The target is an (S)-ureidoglycine aminohydrolase cupin domain-containing protein from unclassified Microbacteriaceae, possibly just one domain of it. The site is a patch of mostly strands and loops, and the starting design was a 93-residue minibinder. All structures and binding effects here are computed estimates that would need testing at the bench.

Target sequence: MTDLMVDALSQQLTFEPVPANQVVEGSPLTGLFEVDTSPAGQWGVWEMTPGAMRDVEDDEYCVVIAGRGSVERQVMGEQVIHELSPGVVLRLVEGEHTIWRVSESLRKVYWVPQS

Starting binder sequence: NLSKKEKKKEKLKLIELGIEIIDGLDKKEMTLKQGLKKLFKIIRRLMELGDEELAEQILKIRKKLLEDPTPPMYKKLKKEARKIKKEAIKKNQ

Backbone model:
């Protein structure tokens, strides 16, 4: 299913609990809506409710459009923490280990580059 | 460049990996987003190997997961992927 226009702030998402082995704190949920599933690329809307989770990332660009939190990652071998709020743009790299900590449900538009 | 035999071997490994991803979703070992991204990589690799038909079959499974990410659907789609693997073993490509 492909849509040409999506209102990312209001898009209804399918929520699920963070898997037990990924929970760091609380009982966060993640929500997902994906628009384009073609081999050329994919994009969608993702949300995490308050709590903390660990993840192993894939290549992705994303922009935070609502909420508040932080993401912890490694930059040149050092752990760094980035504050997250609307307008923050992130590049996530395949294989990196992250910890997401959310205080206000964090919503982002993401897209997965081809290749 | 891979030979025909090497390509077939890799295609079968990719289908098996797809089954493992669906199983991981069913067992709550990964999120839907993680599973869908991993399946996308499989589809991309199948396209690179020149097997658009197999890539399309896996893409259809991926679309069904996105539309209905529930335990009954995971079980149904694992069976479908196993059938796809059996047919791929029989094919001489």
């Amino acid at each position: 299913m492909t849509d040409l226009m999506v209102d990312a702030l209001s898009q209804q998402l399918t929520f699920e609990p963070v898997p037990a082995n990924q929970v760091v704190e609380g009982s966060p949920l993640t929500g997902l809506f994906e628009v384009d599933t073609s081999p050329a690329g994919q994009w969608g809307v993702w949300e995490m409710t308050p709590g903390a989770m660990r993840d192993v990332e894939d290549d992705e660009y994303c922009v935070v459009i609502a909420g508040r939190g932080s993401v912890e990652r490694q930059v040149m071998g050092e752990q760094v923490i980035h504050e997250l709020s609307p307008g923050v743009v992130l590049r996530l790299v395949e294989g990196e280990h992250t910890i997401w900590r959310v205080s206000e449900s964090l919503r982002k538009v993401y897209w997965v580059p081809q290749s | 460049n891979l030979s025909k035999k090497e390509k077939k071997k890799e295609k079968l490994k990719l289908i098996e990996l797809g089954i493992e991803i669906i199983d991981g979703l069913d067992k709550k070992e990964m999120t839907l987003k993680q599973g869908l991204k991993k399946l996308f990589k499989i589809i991309r690799r199948l396209m690179e190997l020149g097997d658009e038909e197999l890539a399309e079959q896996i893409l259809k499974i991926r679309k069904k997961l996105l539309e209905d990410p529930t335990p009954p659907m995971y079980k149904k789609l694992k069976k479908e992927a196993r059938k796809i693997k059996k047919e791929a073993i029989k094919k001489n490509q």

In the starting model, the binder's helix 2 ran from the target's Leu32, Trp46 and Tyr110 past its acidic Asp58, Glu60 and Glu94 to its Pro39 and Gln42. Helix 3 lay beside the target's Glu34. Each round mutated the best design so far and was compared with it.

Round 1 combined Lys33His in helix 2 with Leu66Asp in helix 3. Lys33 had rested against the target's Leu32, Trp46 and Tyr110 and formed a salt bridge with Glu60, near the like-charged Lys108. Leu66 had leaned on the target's Glu34. The variant ranked lower and was dropped. It could not be placed reliably on the target. An aspartate beside Glu34 may have been repelled, but the pair did not separate the two effects.

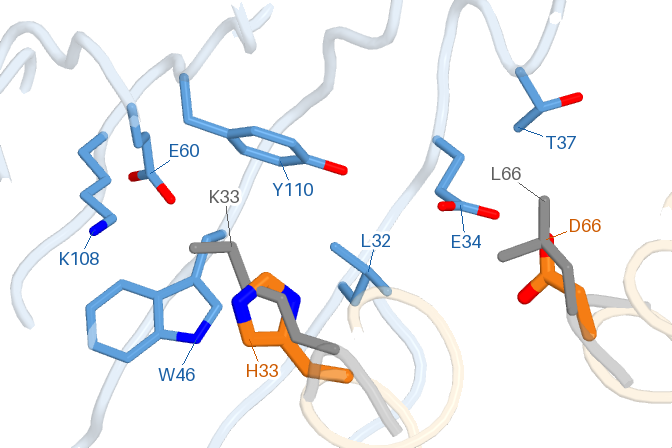
Lys33His and Leu66Asp near the target's Trp46, Glu60 and Glu34, with old side chains gray, new ones orange and target residues blue. Each close-up shows one of several predicted models, with close polar atoms joined by dashes; the text counts only contacts that most of the models share.

Round 2 tried Arg44Asp in helix 2, where the arginine only grazed the target's Pro39, Pro113, Gln114 and Ser115. Predicted binding was essentially unchanged, so Arg44 stayed. The aspartate hydrogen-bonded to the target's Gln114, while salt bridges from the binder's Lys37 and Lys41 were reshuffled. The arginine was probably contributing little in this design.

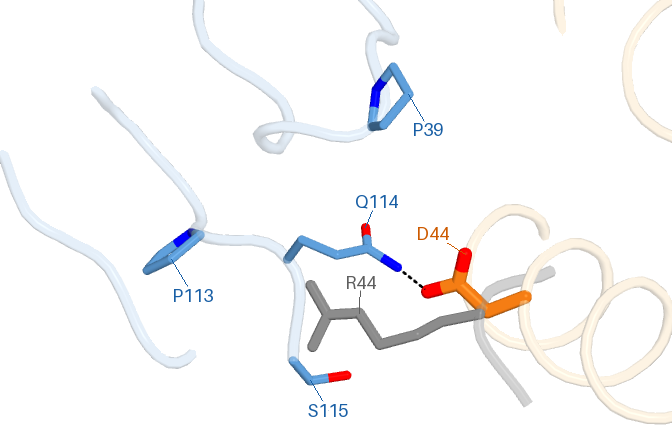
Arg44Asp with the target's Pro39, Pro113, Gln114 and Ser115.

Round 3 made Leu36Phe and Met47Ser, both in helix 2. Leu36 had brushed the target's Leu32 and Glu34, and Met47 had no lasting contact. The ranking held about level, and neither was kept. Phe36 settled against the target's Leu32, but the binder's own Leu32 left that residue for Thr14 and Glu16, so one hydrophobic contact may simply have replaced another. Ser47 remained unengaged.

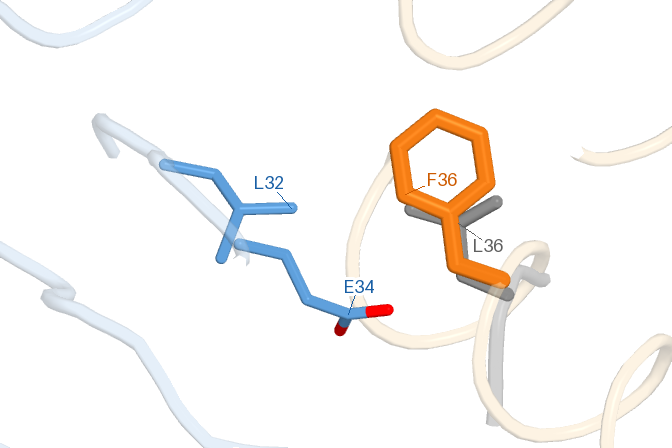
Leu36Phe beside the target's Leu32 and Glu34.

In round 4, Arg62Ile replaced a helix 3 residue that had a salt bridge to the target's Glu34 and a hydrogen bond to its Gln42. Predicted binding was reduced, and the mutation was discarded. Isoleucine found no stable contact, presumably because a short hydrocarbon side chain could not serve either polar partner.

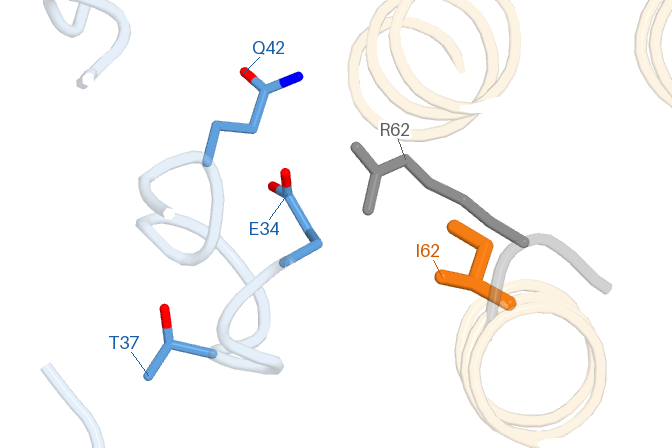
Arg62Ile with the target's Glu34, Thr37 and Gln42.

Round 5 paired Phe40Leu in helix 2 with Arg62Glu. Phe40 had covered the target's Pro39, Gly41 and Gln42, while Arg62 had bonded to Glu34 and Gln42. This variant ranked higher and became the best design so far. Leu40 fitted against Gln42 and Val112. Glu62 kept the Gln42 hydrogen bond and touched Thr37, despite sitting near the like-charged Glu34. The binder's Leu36 gained a backbone hydrogen bond to Gln42, and its Arg44 now bonded to the backbone of Pro39 and Ala40. Perhaps the smaller leucine let helix 2 seat better, though neither mutation was tested alone.

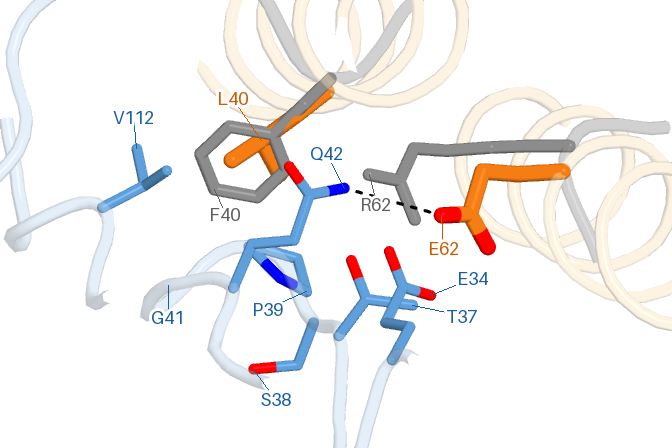
Phe40Leu and Arg62Glu among the target's Glu34, Thr37, Pro39, Gln42 and Val112.

Round 6 introduced Lys33Asp and Leu36Lys. Lys33 still lay against the target's Leu32, Trp46 and Tyr110 and paired with Glu60, and Leu36 had its backbone bond to Gln42. Predicted binding fell sharply, and both were rejected. No dependable binding arrangement emerged. Aspartate would face a like charge in Glu60 and lysine would bring a charge close to the target's Leu32, so either could have been responsible.

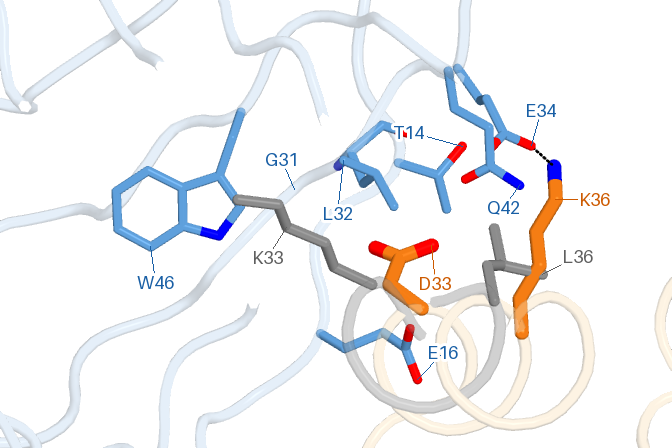
Lys33Asp and Leu36Lys near the target's Leu32, Glu34, Gln42 and Trp46.

Round 7 changed the loop before helix 2 with Glu29Arg and Met30Trp. Both old residues had skimmed the target's Pro19 and Gln22, and Glu29 also Asn21. The pair ranked far lower and was set aside. Its position on the target was uncertain, which the loss of such light contacts does not explain. The bulky replacements may have crowded or reshaped the loop.

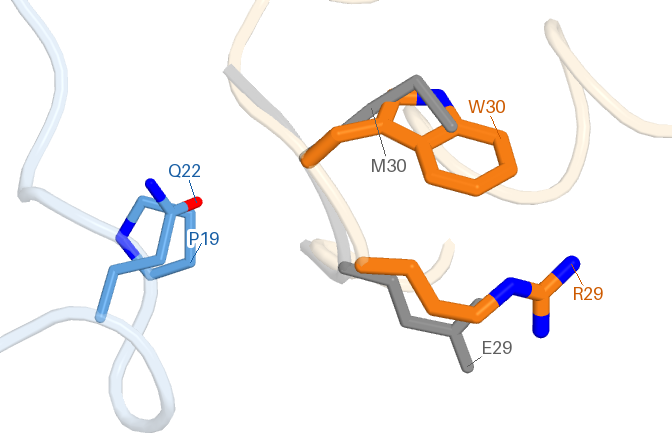
Glu29Arg and Met30Trp, overlaid on the earlier pose, by the target's Pro19 and Gln22.

Round 8 tested Leu40Gln and Leu59Asn. Leu40 had sat against the target's Gln42 and Val112, and Leu59, in helix 3, against Thr37. Predicted binding was reduced, so both leucines stayed. Gln40 hydrogen-bonded to Glu34 and Gln42 but lost Val112, and Asn59 held no contact. The backbone bonds involving the binder's Leu36 and Arg44 that had appeared in round 5 also went. The new polar contacts apparently could not make up for these losses.

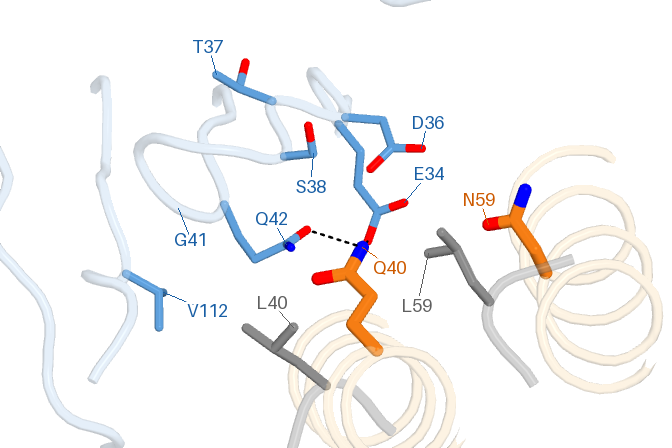
Leu40Gln and Leu59Asn with the target's Glu34, Thr37, Gln42 and Val112.

Round 9 brought Glu62Leu and Lys63Ser to helix 3. Both old residues had touched the target's Thr37, and Glu62 had also bonded to Gln42 while lying near Glu34. The design ranked far lower and was abandoned. The model gave no trustworthy placement. Like isoleucine earlier, leucine at 62 could not supply the Gln42 hydrogen bond, although shortening Lys63 may have mattered as much.

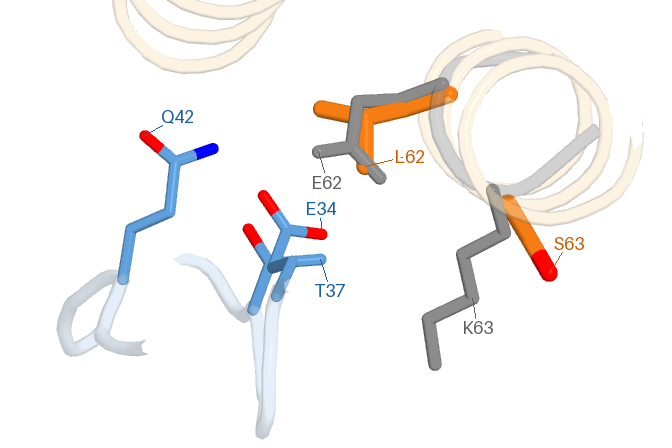
Glu62Leu and Lys63Ser, overlaid on the earlier pose, with the target's Glu34, Thr37 and Gln42.

In round 10 the mutation was Arg44Gln. By then the arginine hydrogen-bonded to the backbone of the target's Pro39, Ala40 and Pro113 and lay along Gln114 and Ser115. Predicted binding was greatly reduced, and Arg44 was retained. The variant had no well-defined binding mode. Glutamine probably lacked the reach and the multiple donors to span both target loops. The contrast with round 2 suggests that the arginine mattered only once it had formed those bonds.

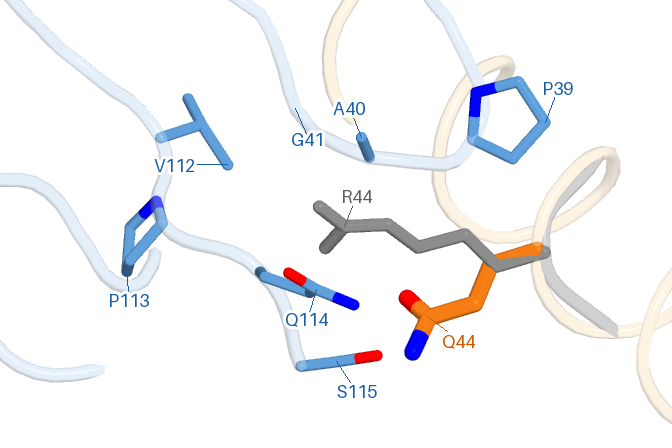
Arg44Gln, overlaid on the earlier pose, with the target's Pro39, Ala40 and Pro113 to Ser115.

Round 11 combined Met30Ile with Lys33His. Met30 had lightly touched the target's Pro19 and Gln22, and Lys33 had contacted Leu32, Trp46, Tyr110 and Glu60, close to Lys108. Predicted binding improved, and both mutations were carried forward. Ile30 stayed peripheral, while His33 kept the packing and hydrogen-bonded to Glu60. The binder's Glu29 and Gln34 gained bonds to Gln22, and its Lys37 to the Asp58 backbone. A mostly neutral ring may suit the aromatic neighbors and ease repulsion from Lys108, though Ile30 could share the credit. With histidine tolerated here, Leu66Asp became the likelier problem in round 1.

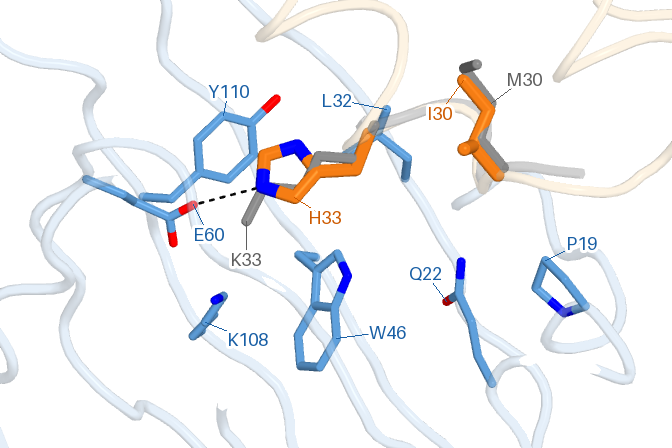
Lys33His and Met30Ile with the target's Pro19, Gln22, Trp46, Glu60 and Tyr110.

Round 12 made Leu66Ala, at the helix 3 position resting on the target's Glu34. It ranked higher and took over as the best design so far. Alanine still touched Glu34. Elsewhere the binder's Leu36 reached Glu34, Leu59 met Ser38 and Lys63 formed a salt bridge with Asp36, while a few contacts, including Glu29's bond to Gln22, were lost. Less bulk probably let helix 3 settle closer.

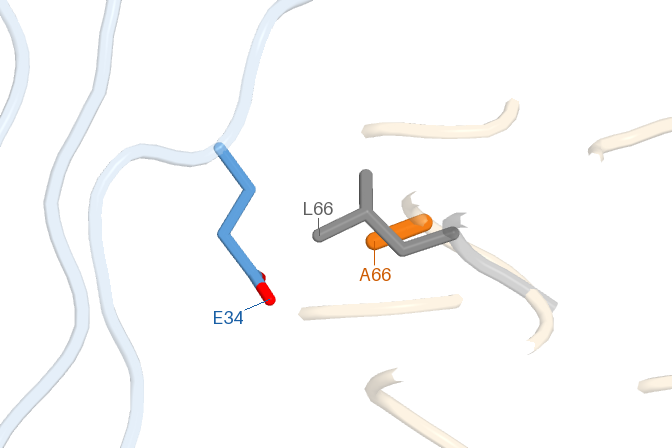
Leu66Ala next to the target's Glu34.

Round 13 tried Met47Val and Leu59Thr. Met47 now lay on the target's Pro39, and Leu59 on Thr37 and Ser38. Predicted binding hardly moved, and the pair was not adopted. Val47 kept the Pro39 contact and the binder's Ile43 joined it, perhaps offsetting Thr59, which only just reached Thr37.

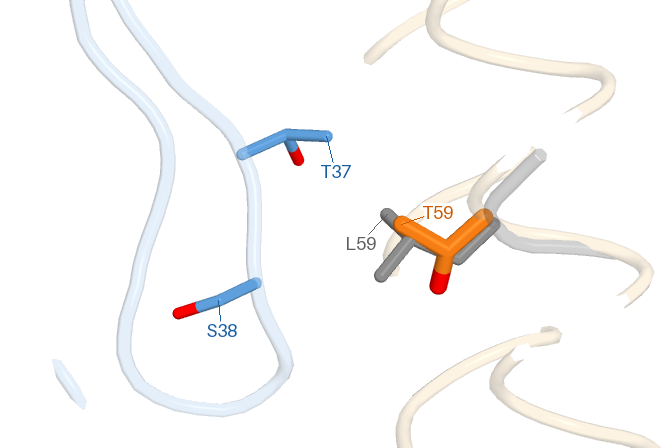
Leu59Thr with the target's Thr37 and Ser38.

In round 14, Lys63Leu replaced the lysine that paired with the target's Asp36 and touched Thr37. The variant ranked far lower and was rejected. It could not be positioned with confidence. Leucine would leave Asp36 without its partner, and together with round 9 this suggests a need for a long, positive side chain here.

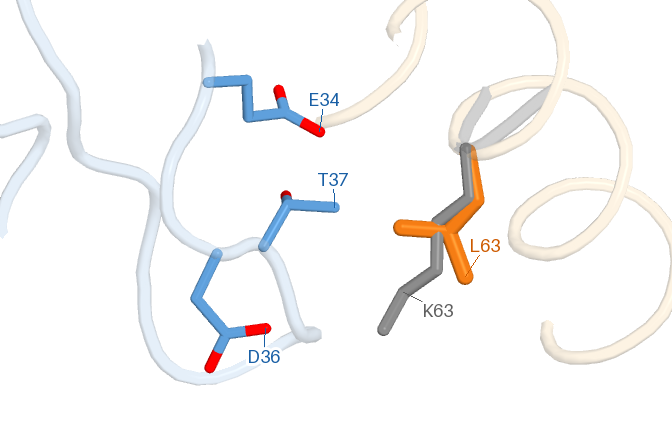
Lys63Leu, overlaid on the earlier pose, with the target's Glu34, Asp36 and Thr37.

Round 15 tested Arg44Glu, with the arginine still bonded to the backbone of the target's Pro39, Ala40 and Pro113. Predicted binding dropped steeply, so arginine stayed. Glu44 made no persistent contact, and the binder's His33 and Lys37 lost their hydrogen bonds to Glu60 and Asp58. A carboxylate cannot donate to backbone carbonyls, and losing that anchor likely shifted the whole helix.

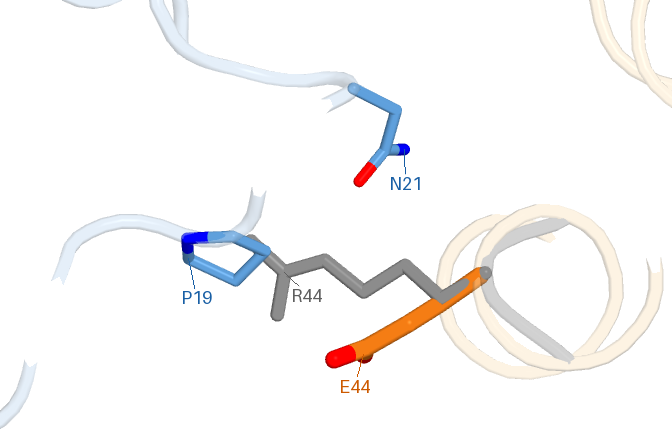
Arg44Glu, with the old binder overlaid on the new pose, and the target's Pro19 and Asn21.

Round 16 paired Lys38Asn in helix 2 with Ala66Lys. Lys38 had formed a salt bridge with the target's Asp58, and Ala66 had touched Glu34. The result ranked lower, and neither was kept. Lys66 gained a salt bridge to Glu34 and a bond to the Val35 backbone, but Asn38 scarcely reached Asp58. The binder's Gln34, Lys37 and Leu59 lost contacts too. The missing charge at 38, renewed bulk at 66, or both may have outweighed the gains.

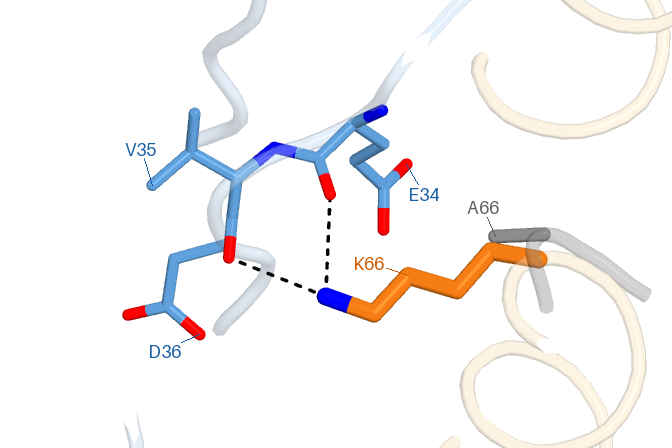
Ala66Lys with the target's Glu34, Val35 and Asp36.

Round 17 made Ile30Val and Gln34Trp. Ile30 had grazed the target's Pro19 and Gln22, and Gln34, in helix 2, had hydrogen-bonded to Asp55. Predicted binding was about the same, and the earlier design stood. Val30 remained marginal and Trp34 only brushed Asp55 and Val56, suggesting that the Asp55 bond was dispensable.

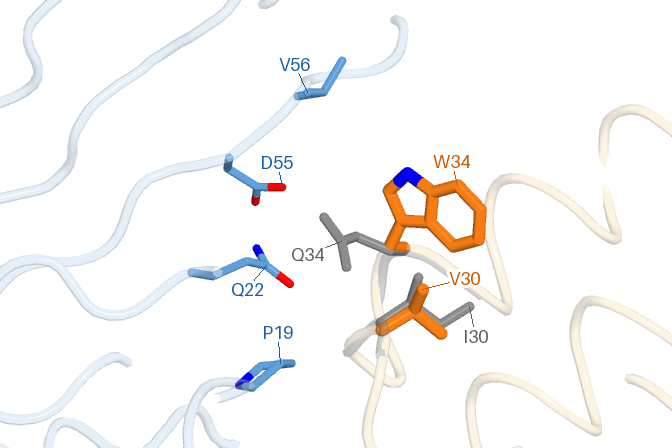
Gln34Trp and Ile30Val near the target's Pro19, Gln22, Asp55 and Val56.

The best design overall came from round 12 and carried Met30Ile, Lys33His, Phe40Leu, Arg62Glu and Leu66Ala. It ranked far higher than the start, with a confidently predicted interface.

Final binder sequence: NLSKKEKKKEKLKLIELGIEIIDGLDKKEITLHQGLKKLLKIIRRLMELGDEELAEQILKIEKKLAEDPTPPMYKKLKKEARKIKKEAIKKNQ

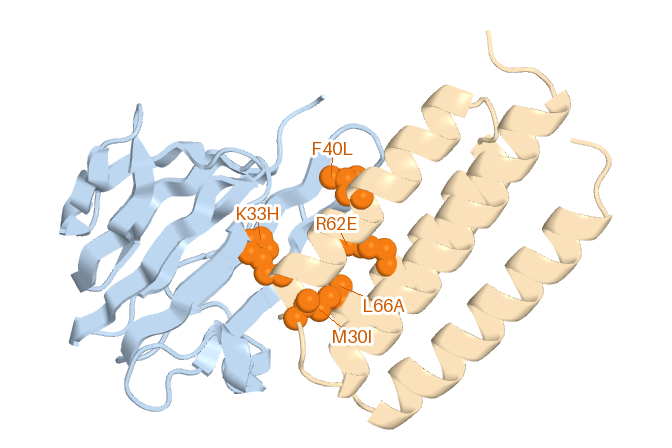
The final complex, with the target pale blue, the binder pale orange and the mutated side chains as orange spheres.

For this target, the predictions favor a binder with arginine at 44 bonding to the backbone of Pro39, Ala40 and Pro113, and lysine at 63 pairing with Asp36. Position 62 appears to want a polar side chain that reaches Gln42, and position 66 a small one beside Glu34. The favored helix 2 has histidine at 33 against the target's Trp46, Tyr110 and Glu60, and leucine at 40 against Val112. Its lysines at 37, 38 and 41 face the acidic Asp58, Glu60 and Glu94, though none was tested alone. Binder positions 34 and 47 look more forgiving.

The predictions argue against hydrophobic residues at 62 or 63, and against replacing Arg44 once it is anchored. On the weaker evidence of paired mutations, they also disfavor aspartate at 33 or 66, polar replacements for the leucines at 36 and 40, and bulky side chains at 29 and 30.